# Shaping a minibinder for argininosuccinate synthase

The target is argininosuccinate synthase from Pseudonocardiaceae.

Target sequence: MNEAEFCLRAVQANALVPAHANEVWCPATAFVGSDADQVVITFDQGVPVAIDGETVTMLQAVQELNWRVGGRHQPGARTLIAAHRKLEAVTIEPDLLAFKRRIERRWAELVEDGQWAAPLREALDAFITTSQEQVTGEVRLDLRDRLSPAA

Starting binder: SDLEDILRFVAKLAETGAYKDPEAAEEEYEKFKKETGIELNEKLAKEMAESLRKQIEKVDKDKSLSKEEKKKAKKKVVNKLAFRIVMYDEMKNS

Modelled complex:
Amino acid sequence: MNEAEFCLRAVQANALVPAHANEVWCPATAFVGSDADQVVITFDQGVPVAIDGETVTMLQAVQELNWRVGGRHQPGARTLIAAHRKLEAVTIEPDLLAFKRRIERRWAELVEDGQWAAPLREALDAFITTSQEQVTGEVRLDLRDRLSPAA
Amino acid sequence: SDLEDILRFVAKLAETGAYKDPEAAEEEYEKFKKETGIELNEKLAKEMAESLRKQIEKVDKDKSLSKEEKKKAKKKVVNKLAFRIVMYDEMKNS
């Protein structure tokens, strides 16, 4: 099987050719992971715990999604947050969700100001945690939509 | 990326148990700073480690959990902190 035939077979199977260390990188797979290029993210009480049924740490989740989505500007983190927001929208009462987003903004301001240990940050964090008790399930995302965020 | 390096720092605190001791947490932060060039302040690193310690102690004290359930719950504590950091990073950079 020559290089061109291998790349064509990999594209048709939606397979990504492994890194350059021992194999030819196939540019076409970067363009064609489209129709079957979906990811399923599993959440447990608002926390990502698995990618495509495989248990992951947060670092693994970010790295896996960075690799699959590609580009700059932390596409993995953006993907996790987008998936989480989709799940929140169907698992949290609208009034609670709207207020939780206000709580998150204040929480982030305290972190930005270096006030991690502030009693207010801890109280807001507890509110966020409680709001997530029912945020359990799976979210399927189409990664093609995440590859062109500026479009 | 900075986010990946910060998440690695959190994982290292959890893996080594450095969160249990302020001096150990400071040592891990200094190592992180030397390896990555990322400057979180020492106060933030200490406070995050103390936060981990408090939450993991609650798991250890929960008599309704088996040893295996405690191990799983501790991983959830670490992942929750890590996801808060991801949330903060996305809010700051969006």

Every structure and every effect on binding described here comes from computation, not experiment.

## The face of binder helix 4

The first mutant of the binder is S51->K + F83->V + M91->I. In the starting design, its parent, S51 grazes target W116 and R121, F83 lies against target P48, M58, I81 and H84, and M91 meets target E104, R105 and A108. Swapped into the parent, these mutations are predicted to leave binding about the same. V83 reaches only target V47 and M58, and I91 loses target R105, but K51 forms a salt bridge with target E122. Gains and losses may cancel.

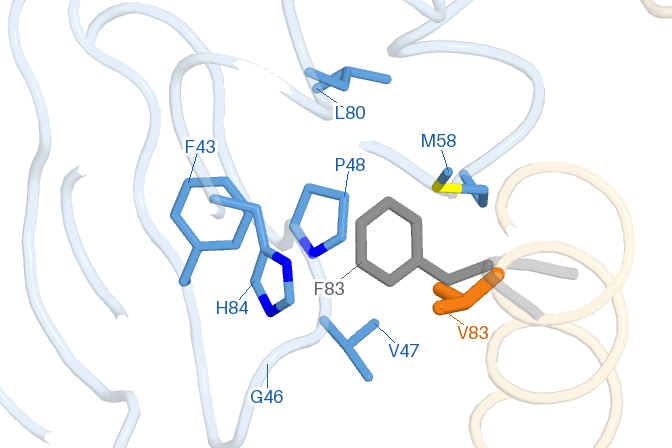
F83->V near target V47, P48, M58 and H84, with the old side chain gray, the new one orange and target residues blue. Here and below, any dashes link polar atoms that lie close in one sampled model; a bond that most other predictions lack is treated as absent in the text.

In R84->S + E90->Y, the original arginine rests on target W107 and I128, forms a salt bridge with target D125, and hydrogen-bonds to that residue's backbone and to target T129. E90 pairs with target R78 and touches target I81. The mutant is expected to be about as able to bind as the parent. S84 keeps only target W107, while Y90 retains both neighbors without the salt bridge. Binder K80 takes over the pairing with target D125, perhaps cushioning the loss of arginine.

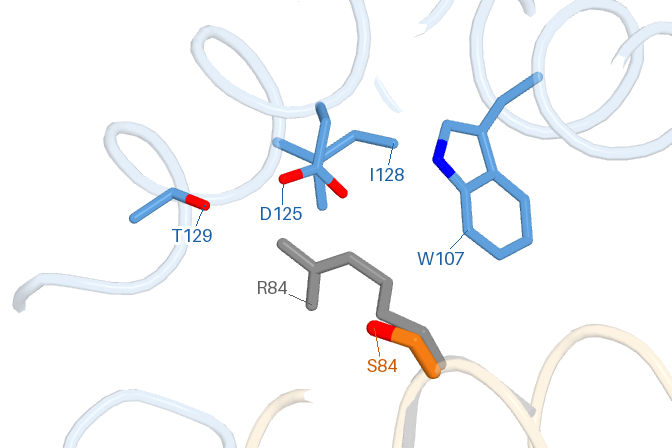
R84->S beside target W107, D125, I128 and T129.

R84->L + M91->Y replaces the same arginine, along with the methionine lying on target E104, R105 and A108. The result is modelled as a far looser binder than the parent. No reliable pose emerges, so contacts cannot explain the drop. One possibility is that leucine covers target D125 without satisfying its charge.

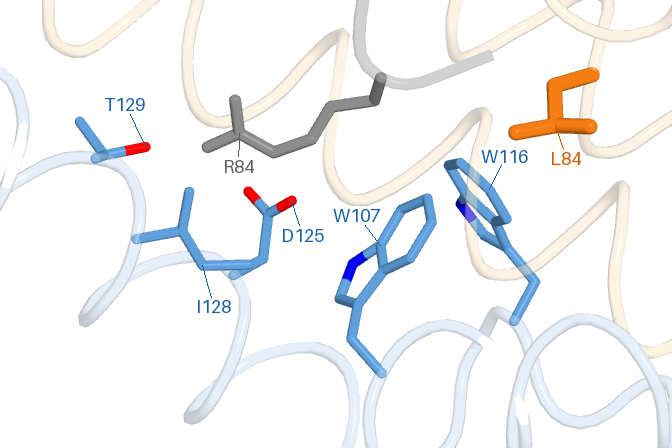
R84->L, laid onto the parent's pose, near target W107 and D125.

K80->E + F83->L alters a lysine that touches target V47 and hydrogen-bonds to target T129, and the ring set among target P48, M58, I81 and H84. These changes have little effect on predicted binding. E80 only brushes its neighbors, and L83 keeps just target M58. As with valine, a smaller hydrophobic residue appears adequate at position 83.

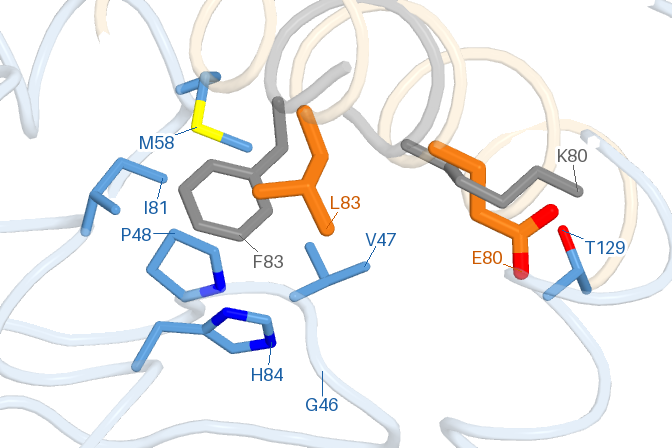
K80->E and F83->L near target V47, M58 and T129.

I85->L + E90->Y combines a position with no steady target contact and the glutamate beside target R78 and I81. This mutant is predicted to be better able to bind, and it becomes the parent. L85 reaches target W116, and Y90 lies against target R78 and I81. Added nonpolar contact is a plausible cause, although neither mutation is tested alone.

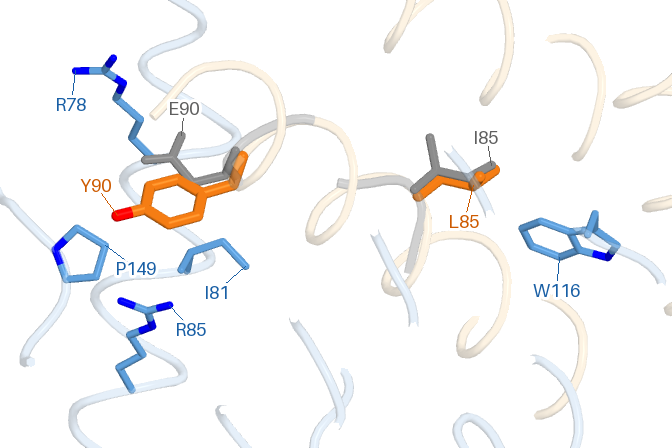
I85->L and E90->Y with target R78, I81 and W116.

## Around target M58 and W116

L3->I + L7->A falls in binder helix 1, where L3 touches target V62 and Q74, and L7 sits on target M58, L59 and V62. The mutant is computed to be a looser binder, and the parent stays. I3 contacts target Q74 and A77, while A7 reaches only target L59. Alanine is probably too short to cover this hydrophobic patch, though I3 may contribute.

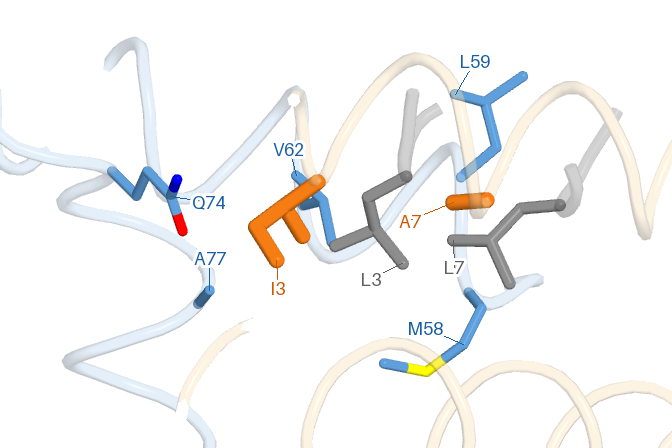
L3->I and L7->A with target M58, L59, V62 and Q74.

In N79->M + Y88->G + D89->N, the best-connected original residue is Y88, which lies across target W107, A108, V111 and E112 and hydrogen-bonds to the last. N79 skims target V47 and M58, and D89 skims target Q74 and A77. The combination scarcely alters modelled binding and is not kept. G88 gives up nearly all the ring's contacts, and N89 remains peripheral. M79 settles on target T57 and M58, which may compensate.

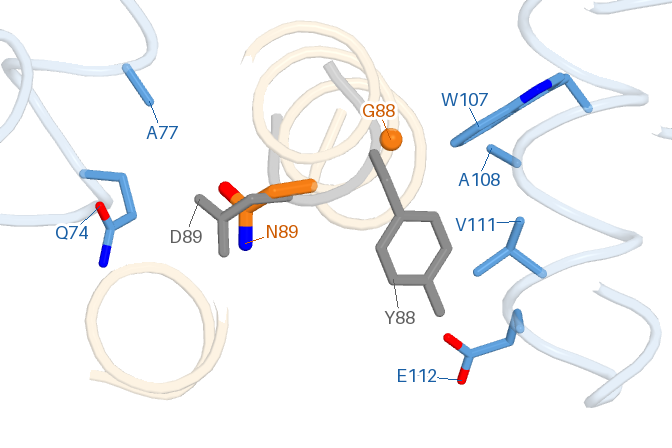
Y88->G and D89->N with target Q74, W107, V111 and E112.

K80->E + V86->L changes the lysine bonded to target T129 and a valine touching target M58, A77 and I81. The mutant is expected to bind about as well as the parent, which is retained. E80 also hydrogen-bonds to target T129, and L86 keeps target A77 and I81. A threonine hydroxyl can donate or accept a hydrogen bond, which may help position 80 tolerate either charge.

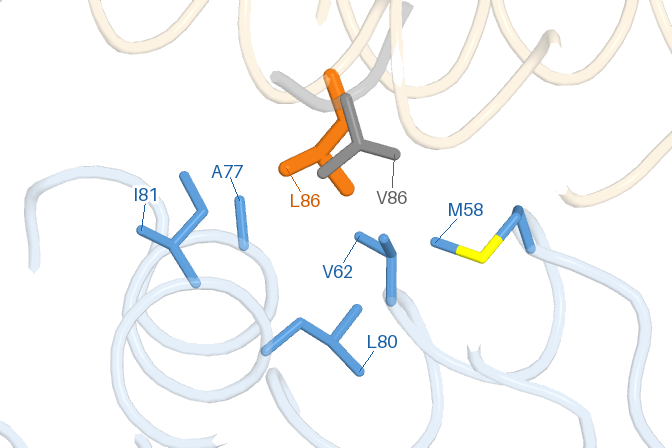
V86->L among target M58, A77 and I81.

E47->V + A82->V involves a helix 3 glutamate resting on target W116 and A117, and a helix 4 alanine against target M58. The prediction is a looser binder, so neither mutation is kept. V82 still meets target M58, but V47 loses target A117. Nearby, binder K43 loses its hydrogen bond to the target G114 backbone, and binder L44 leaves target W116. The branched valines may disturb the seating of helix 3.

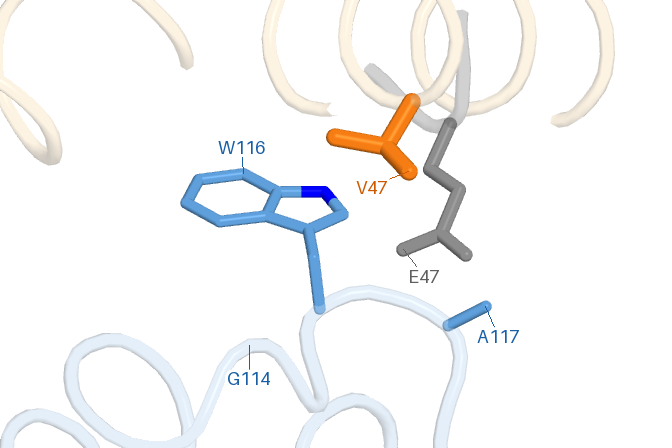
E47->V beside target G114, W116 and A117.

L7->R + E47->K + R84->K spans three helices: L7 covers target M58, L59 and V62, E47 meets target W116 and A117, and R84 bonds to target D125 and T129. Placed in the parent, the mutations are predicted to impair binding severely. The pose shifts, and R7 leaves its patch to graze target P18. K47 keeps only target A117, while K84 preserves the salt bridge. A charge on the hydrophobic patch is a likely culprit, though it is not isolated here.

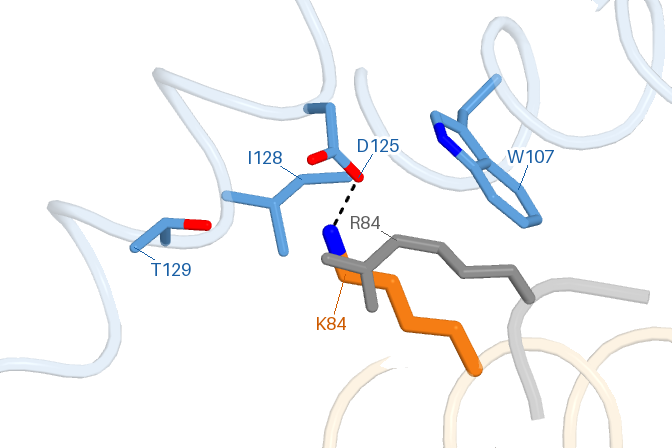
R84->K near target W107 and D125, with the parent laid onto the new pose.

R84->L + Y88->R replaces two residues that share target W107, the first also bonding to target D125 and the second to target E112. The mutant is modelled as far less able to bind. Its placement is too uncertain to assign contacts. Both mutants containing L84 fare badly, suggesting that leucine suits this partly polar site poorly.

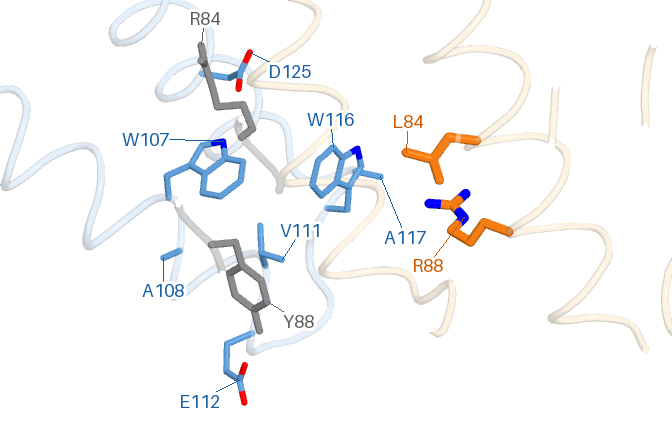
R84->L and Y88->R, laid onto the parent's pose, near target W107, E112 and D125.

L3->I + L44->I + M87->L exchanges hydrophobic residues: L3 on target V62 and Q74, L44 on target W116, and M87 on target E104 and W107. The result is computed to bind about as tightly as the parent and is not adopted. I3 keeps only target Q74, I44 adds target G114, and L87 trades target W107 for target I81. These sites seem to accept modest changes of shape.

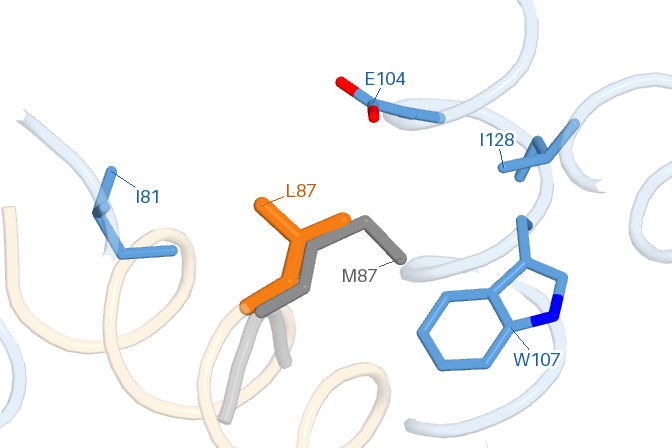
M87->L among target I81, E104 and W107.

## Helix 1 and the contacts of helices 3 and 4

L7->H + R8->A changes the leucine on target M58, L59 and V62, and the adjacent arginine, which also leans on target L59. The pair greatly weakens predicted binding. The binder shifts, bringing H7 against target L16 and P18, while A8 has no lasting contact. Polar histidine probably substitutes poorly for leucine, and losing R8 may add to the cost.

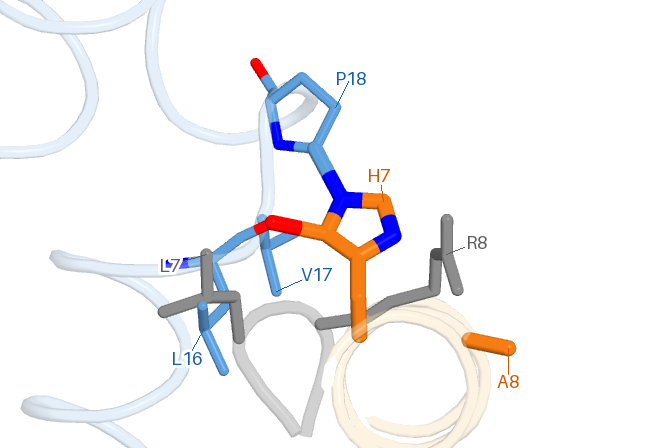
L7->H and R8->A near target L16, V17 and P18, with the parent laid onto the new pose.

In A11->Q + S51->E + D60->E, the original A11 and D60 make no steady target contact, and S51 only grazes target W116 and R121. The mutant is expected to be better able to bind, and all three mutations pass into the new parent. Q11 hydrogen-bonds to target T57. E51 hydrogen-bonds to target W116 and forms a salt bridge with target R121, while E60 still has no partner. The longer polar side chains at 11 and 51 probably bridge gaps, outweighing losses such as the contacts of binder L44 and L85 with target W116.

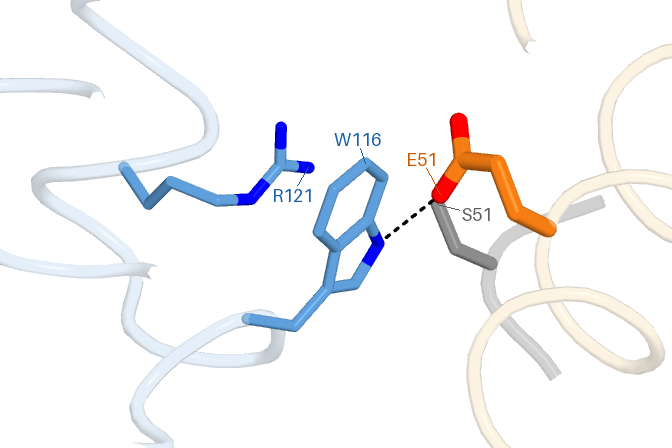
S51->E beside target W116 and R121.

L7->Y + L81->Y replaces the leucine on target M58, L59 and V62 and another on target W116. The model gives a far looser binder than the new parent. Y7 retains only target L59, and Y81 stays on target W116, but the pose moves and binder Q11, K43 and K80 lose hydrogen bonds. One or both rings may be too bulky.

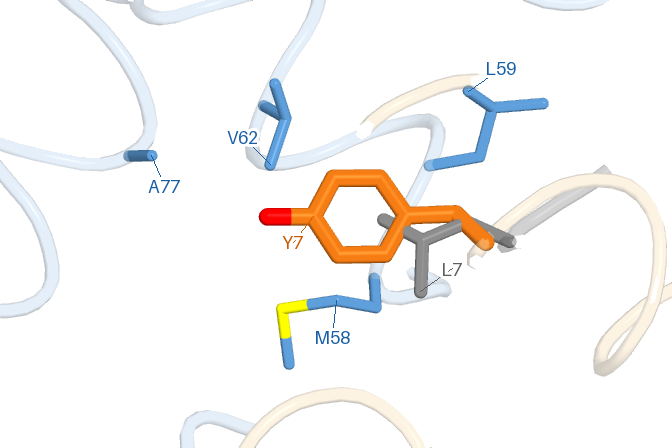
L7->Y with target M58, L59 and V62.

R84->F + Y90->E replaces the arginine bonded to target D125 and T129 and reverts the tyrosine on target R78 and I81. Together they are predicted to impair binding sharply, leaving no dependable pose to inspect. Since the starting design accommodates E90, suspicion falls on F84, which like leucine offers no polar group to target D125.

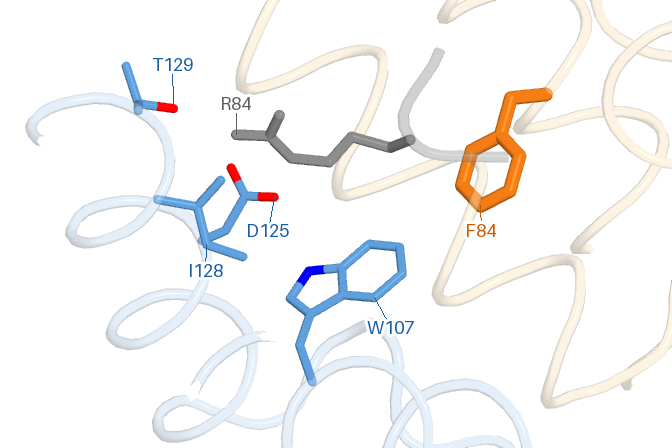
R84->F, laid onto the parent's pose, near target W107, D125 and T129.

L7->K + D89->S alters the leucine covering target M58, L59 and V62 and an aspartate that just brushes target Q74. The mutant is expected to be far less able to bind. Neither new residue holds a steady contact, the pose shifts, and binder E4 and Q11 lose their hydrogen bonds to target Q63 and T57. As with arginine, a charge at position 7 appears to unseat helix 1.

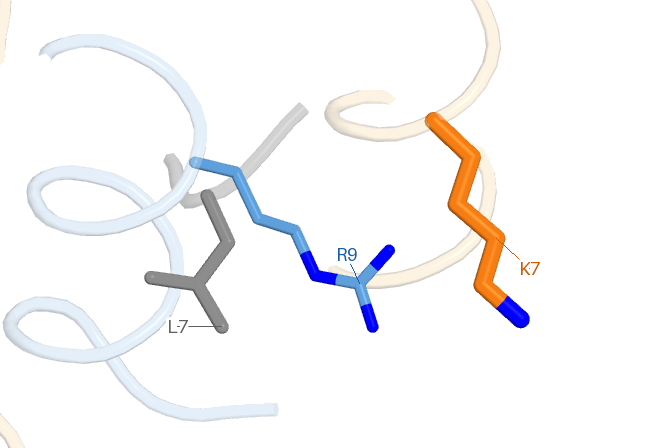
L7->K near target R9, with the parent laid onto the new pose.

## The whole interface

The best design carries A11->Q + S51->E + D60->E + I85->L + E90->Y. It is predicted to bind far better than the start, with a confidently modelled interface.

Final binder: SDLEDILRFVQKLAETGAYKDPEAAEEEYEKFKKETGIELNEKLAKEMAEELRKQIEKVEKDKSLSKEEKKKAKKKVVNKLAFRLVMYDYMKNS

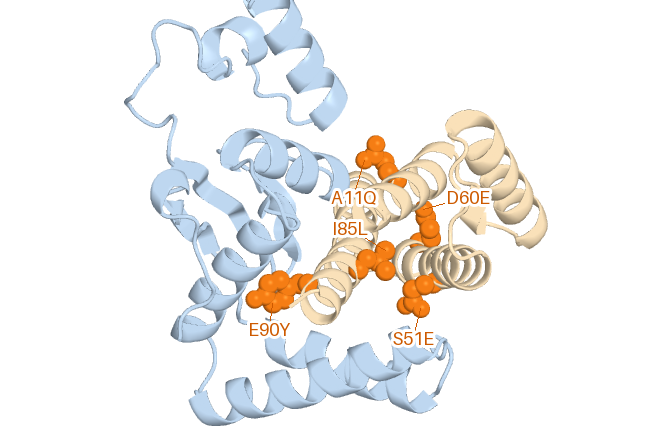
The final complex, with the target pale blue, the binder pale orange and side chains that differ from the start as orange spheres.

The predictions favor leucine at binder position 7, against target M58, L59 and V62. Every mutant with a small, aromatic or charged replacement does worse, although each carries other mutations too. At position 84 they favor keeping arginine, which both lies on target W107 and pairs with target D125. Serine is tolerated in one combination, but leucine and phenylalanine are best avoided. E47 and A82 are also worth keeping rather than changing both to valine.

Around these anchors, the favored design pairs glutamine at 11, for target T57, with glutamate at 51, for target W116 and R121. It also pairs leucine at 85 with tyrosine at 90, which lies on target R78 and I81. Binder positions 44, 83, 86 and 87 appear to accept other hydrophobic side chains, and position 80 either charge, with little change in predicted binding.